Scientist: The target is cyclic pyranopterin monophosphate synthase: MVNIGDKSSSPRRAIAQGRVLLHSADALALVQQAGRKKGDVLTVAKIAGVMGAKLTGQLIPLCHPIALDHVQVDLALNPSHQAVDIEAHTECTGKTGVEMEALTAVTLAGLTIIDMCKSVARNATLTDVRVTFKTGGKSGTYQESAE

The starting minibinder is: HELEEEIERLEQQIRNVDELLYLIRKAKRDFEEDLREEREDGEDDDDDEGEPSEYERIFDKAFMRAVDRMYRLLENYKRQLQEELREAKREQRQ

Colleague: All structures and outcomes here are computed predictions, not measurements.

Scientist: The first step is D30Q with E56D. Binder D30 rests against target K38, while binder E56 touches target L30 and hydrogen-bonds to Q33. How would the pair change engagement with the target?

Colleague: It weakens predicted engagement, so the starting design remains the incumbent, our best so far. The variant cannot be placed reliably on the target, so there are no contacts to interpret.

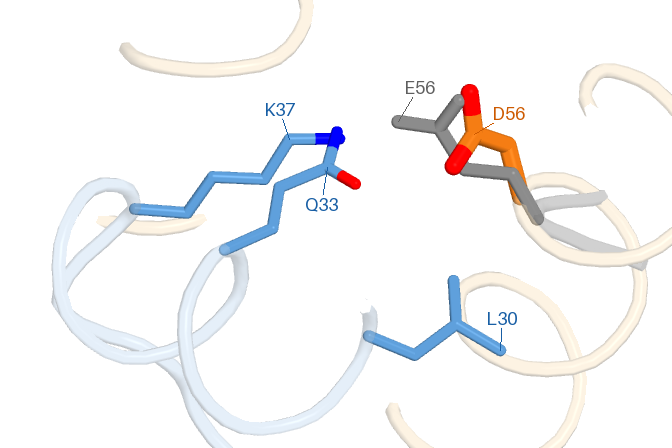
E56D near target L30, Q33 and K37, overlaid on the earlier pose, with the old side chain gray, the new one orange and target residues blue. Dashes in these pictures mark polar contacts in a single prediction; only those that persist from model to model count as bonds in the text.

Scientist: Next, E56D comes with D30I, replacing the same two residues. True or false: this variant binds less tightly than the incumbent.

Colleague: True, in the prediction, and it is dropped. Again the pose is uncertain. The shorter aspartate may fail to reach target Q33, but both variants also lose binder D30's charge.

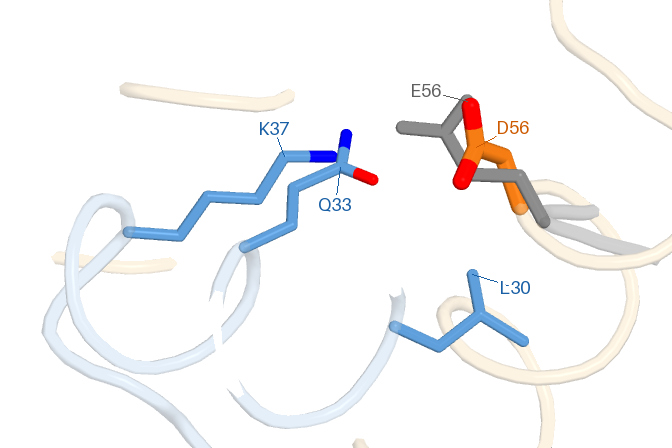
E56D overlaid on the earlier pose, near target L30, Q33 and K37.

Scientist: Binder Q12 in helix 1 and L73 in helix 2 have no consistent contact with the target. Do Q12I and L73F help or hurt?

Colleague: They help predicted binding, and both are kept. I12 settles against target A67, while F73 only grazes target L55. Isoleucine probably adds nonpolar contact with the target's loop, though the changes aren't separated.

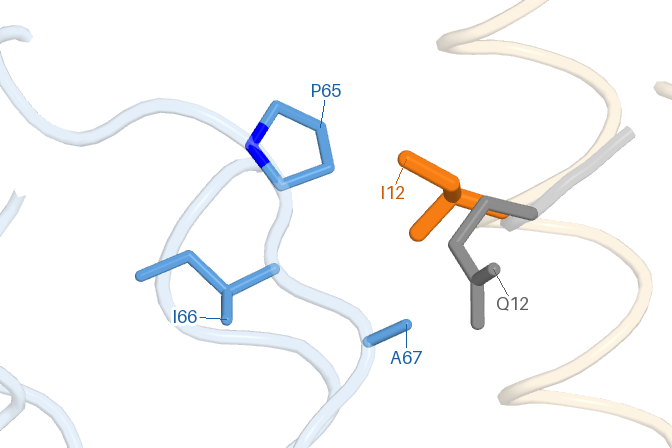
Q12I beside target P65, I66 and A67, with the old binder overlaid on the new pose.

Scientist: Binder Y55, in helix 2, lies against target L30 and V120. How does Y55A alter the interaction?

Colleague: The modelled interaction is enhanced, and A55 is kept. It still touches target L30, while binder F59 gains target V31 and C117, and binder A62 gains target M116. Removing the ring apparently lets the helix sit closer.

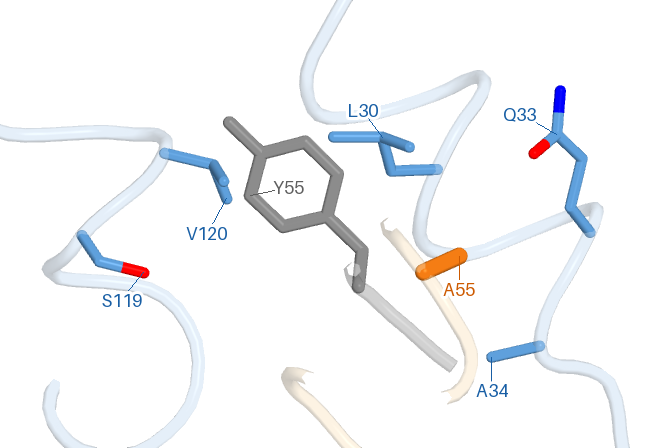
Y55A among target L30, Q33, A34, S119 and V120.

Scientist: In helix 1, binder L20 contacts target V50, M51 and K54, and binder L23 brushes target I47. Is complex formation favored or disfavored by L20Y with L23H?

Colleague: Disfavored, by prediction, so the incumbent stands. Y20 meets target I47 and V50, and H23 skims target T43. The pose shifts, taking binder I12 off target A67 and binder N16 off target K54. The rings may be too bulky here.

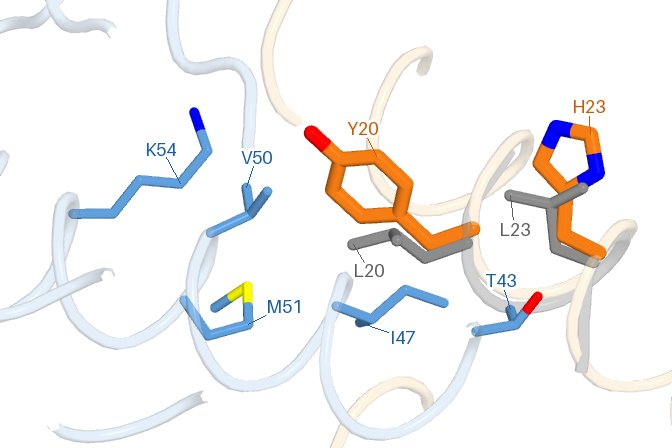
L20Y and L23H near target T43, I47, V50, M51 and K54, with the old binder overlaid on the new pose.

Scientist: Binder E19 forms a salt bridge with target K54, and binder F31 lightly touches target G39. What would E19R with F31Q do to engagement?

Colleague: Predicted engagement weakens sharply, and neither is kept. Q31 lies against target G39, but R19 hardly meets target K54. Replacing an attractive charge pair with like charges is a likely cost, though losing the aromatic ring may contribute.

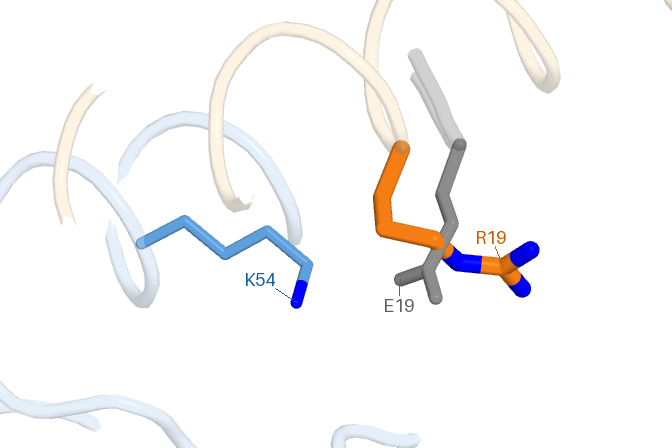
E19R beside target K54.

Scientist: Now Q13M with I58Y. Binder Q13 grazes target Q58 and P65, and binder I58 grazes target M116, S119 and V120. True or false: the variant binds less tightly.

Colleague: False; it is predicted to bind more tightly and becomes the incumbent. M13 makes fuller contact with target Q58 and P65, while Y58 only brushes target M116 and S119. Flexible, nonpolar methionine plausibly suits the proline surface, although the contacts gained with Y55A disappear.

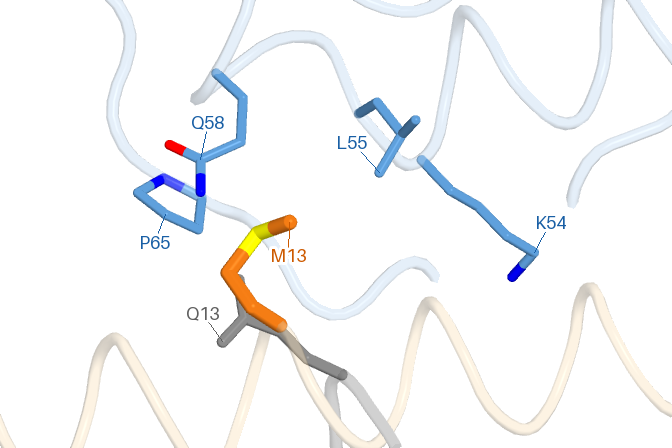
Q13M near target K54, L55, Q58 and P65.

Scientist: Binder R9 leans on target P65, while binder Y22 has no lasting contact. Do R9E and Y22P help or hurt?

Colleague: They help in the model, and both carry forward. E9 keeps target P65 and adds a hydrogen bond to H64, which may explain the gain. P22 stays off the target, and since proline usually strains helices, I wouldn't generalize from it.

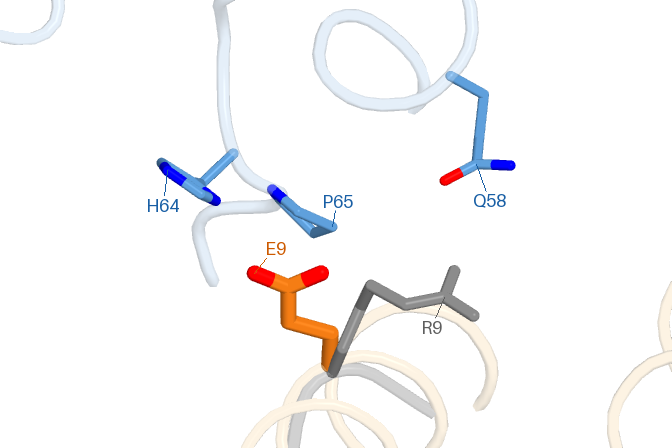
R9E near target Q58, H64 and P65.

Scientist: Binder I12 now covers target P65, I66 and A67, and binder F73 touches target M51. How do I12W and F73W alter the interaction?

Colleague: The predicted interaction is diminished, so both are discarded. W12 touches the same loop residues, and W73 moves to target L55. The extra bulk seems to buy nothing, but the contacts don't clearly explain the decline.

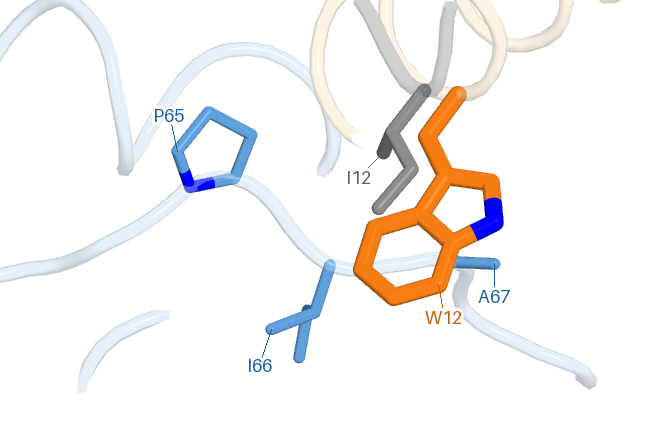
I12W against target P65, I66 and A67.

Scientist: In helix 2, binder M70 contacts target I47 and M51, and binder L74 also contacts that methionine. Is complex formation favored by M70I with L74A?

Colleague: It is computed to be disfavored, and the incumbent stays. I70 retains only target I47, and A74 loses touch. Shorter side chains probably leave target M51's hydrophobic surface less covered.

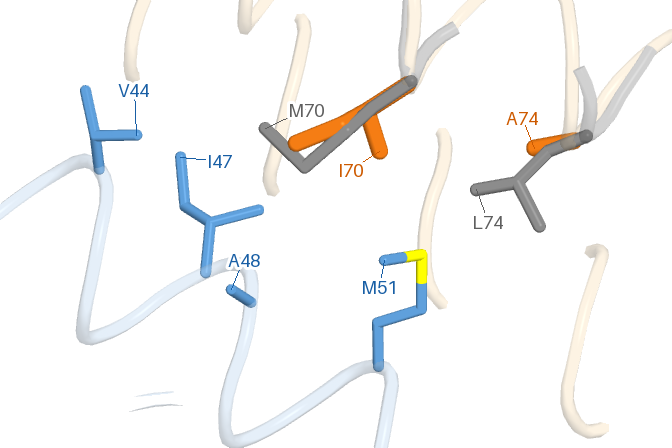
M70I and L74A near target V44, I47, A48 and M51.

Scientist: Binder I12 sits on the target's P65 to A67 loop, and binder M13 on target Q58 and P65. How would I12N with M13Q change engagement?

Colleague: Modelled engagement becomes much weaker, so neither stays. N12 keeps target I66 and A67 but loses P65. Q13 touches target P65 and hydrogen-bonds to the backbone of K54. That bond apparently cannot make up for the lost nonpolar contact.

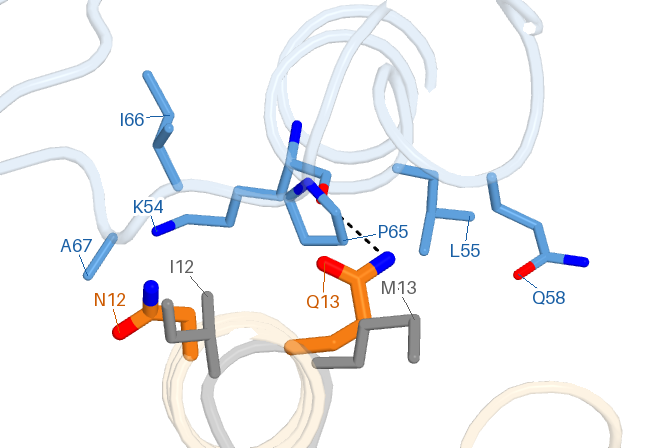
I12N and M13Q near target K54, L55, Q58, P65, I66 and A67.

Scientist: Binder N16 hydrogen-bonds to the backbone of target K54 and I66, and binder F59 rests on target A34 and V41. True or false: N16T with F59A binds less tightly.

Colleague: True, predicted binding is far weaker, and the pair is dropped. T16 touches target K54 without those hydrogen bonds, and A59 contacts only target L30. Either the lost polar anchor or the missing ring could be responsible.

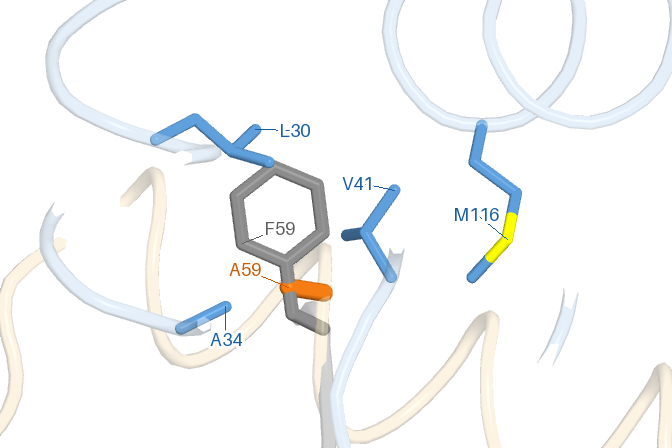
F59A among target L30, A34, V41 and M116.

Scientist: Binder L23 just reaches target V50, and binder F31 lies on target G39. Do L23N and F31W help or hurt?

Colleague: They hurt predicted binding and aren't retained. W31 spreads over target R36, G39 and V41, while N23 skims target I47 and V50. A polar amide may suit that greasy patch poorly, and binder E38 also loses target K37.

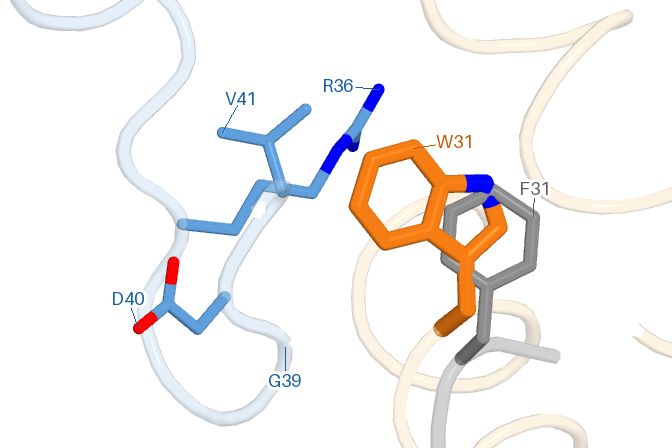
F31W beside target R36, G39, D40 and V41.

Scientist: Binder L20 contacts target V50, M51 and K54, while binder P52, in helix 2, has no regular contact. How do L20I and P52E alter the interaction?

Colleague: The computed interaction is enhanced, giving a new incumbent. I20 keeps target M51 and K54, and E52 grazes target L30. Binder E19 nestles against target K54, and binder F31 and L35 take over target K38 from binder D30 and D34. A subtle reseating may be the benefit, but neither change can claim it alone.

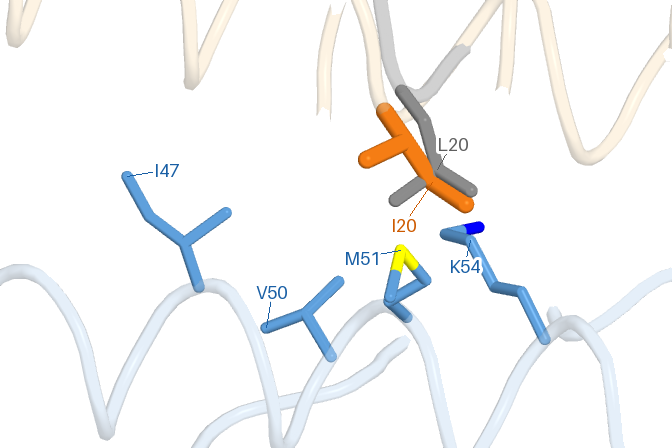
L20I near target I47, V50, M51 and K54.

Scientist: Binder N16 hydrogen-bonds to the backbone of target K54 and I66, and binder Y58 now does so with target M116. Is complex formation favored or disfavored by N16R with Y58F?

Colleague: Strongly disfavored in the prediction, so both are dropped. R16 keeps the backbone bonds, but binder E9 loses its bond to target H64, and binder I12 leaves target I66 and A67. Arginine may crowd that loop. F58 touches target S119 but lacks the hydroxyl for bonding to M116, another possible cost.

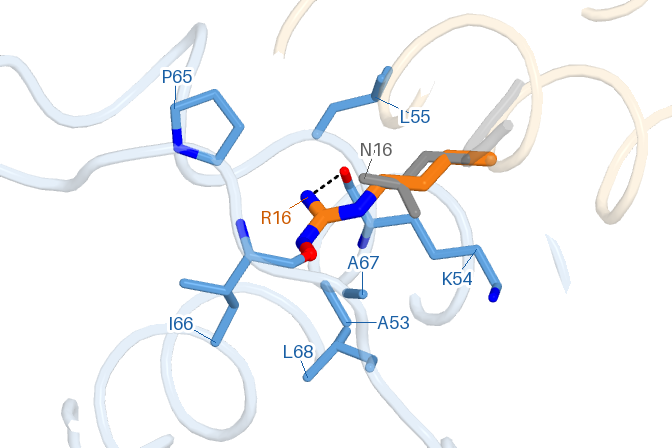
N16R among target A53, K54, L55, P65, I66, A67 and L68.

Scientist: Binder E56 now rests against target K37, and binder A62 brushes target M116. What would E56Q with A62Q do to engagement?

Colleague: Predicted engagement is about unchanged, so the incumbent stays. Q56 shifts to target A34, and Q62 still only brushes target M116. Binder E38 loses a salt bridge to target K38 while binder D34 gains one to target R36, perhaps an even trade.

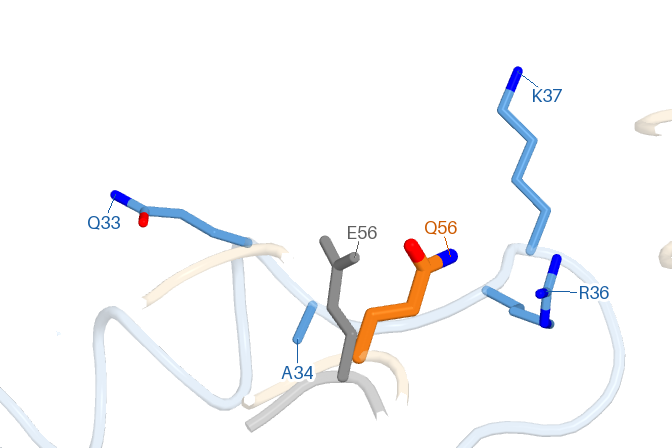
E56Q near target Q33, A34, R36 and K37.

Scientist: Next, A62Q comes with Y77L. Binder A62 skims target M116, and binder Y77 skims target L55 and Q58. True or false: this binds less tightly.

Colleague: False; predicted binding is roughly equal, and the incumbent remains. L77 settles against target L55, while Q62 makes only slight contact again. Both positions seem peripheral enough to tolerate these changes.

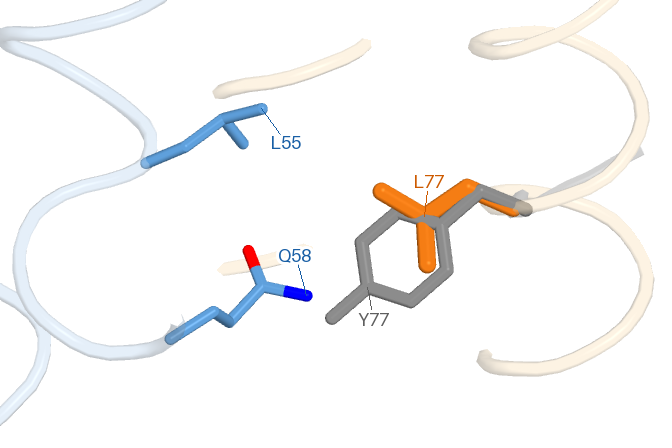
Y77L beside target L55 and Q58.

Scientist: Binder I20 contacts target M51 and K54, and binder L35 contacts target K38. Do I20W and L35Y help or hurt?

Colleague: They hurt predicted binding badly and are discarded. W20 adds target I47 and V50, but Y35 leaves the target. Binder E19 slips off target K54, binder L23 off target V50, and binder F31 off target K38. As with tyrosine earlier, a large ring at binder position 20 may displace its neighbors.

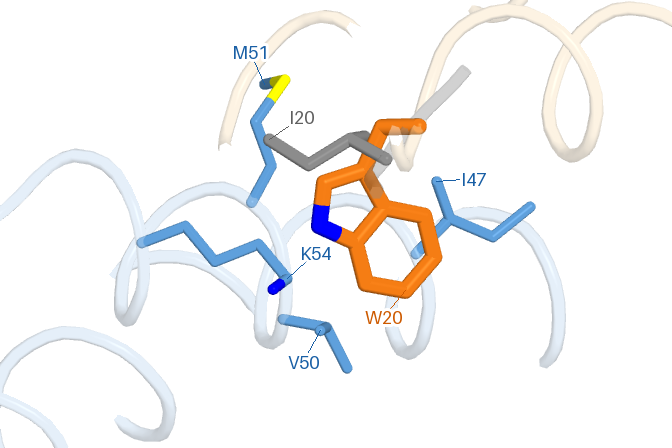
I20W near target I47, V50, M51 and K54.

Scientist: Which design comes out best overall?

Colleague: The one carrying R9E, Q12I, Q13M, L20I, Y22P, P52E, Y55A, I58Y and L73F. It is predicted to bind far better than the start, with a confidently modelled interface: HELEEEIEELEIMIRNVDEILPLIRKAKRDFEEDLREEREDGEDDDDDEGEESEAERYFDKAFMRAVDRMYRFLENYKRQLQEELREAKREQRQ

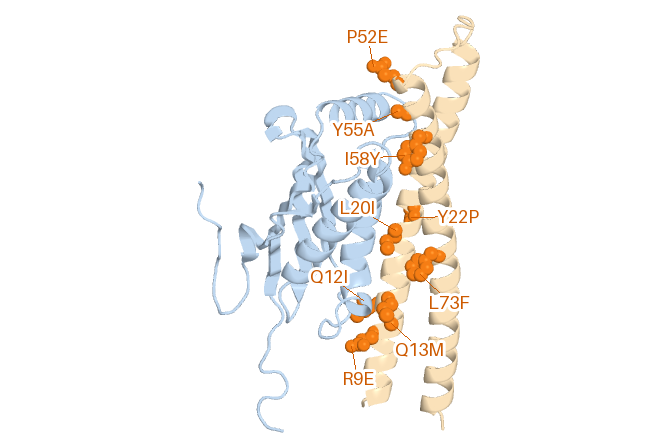
The whole final complex, with the target pale blue, the binder pale orange and side chains differing from the start as orange spheres.

Scientist: So what does this target want from a binder?

Colleague: Along the target's H64 to A67 loop, the predictions favor binder E9 as a hydrogen-bonding partner, medium-sized nonpolar I12 and M13, and compact N16 reaching the backbone of target K54 and I66. Target K54 also pairs with acidic binder E19. The target's hydrophobic I47, V50 and M51 are best covered by aliphatic binder I20, L23, I24 and L74, together with M70.

Around target L30 to V44, they favor aromatic binder F31, F59 and F63, small A55, and acidic E38 and D60 facing target K38. Binder Y58 offers a hydroxyl to target M116's backbone.

On the binder, they argue against large rings at 12 and 20, polar replacements at 12, 13 and 23, arginine at 16 and 19, and trimming 59, 70 or 74. Only Y55A was tested alone, so the other preferences are inferred from paired changes or modelled contacts.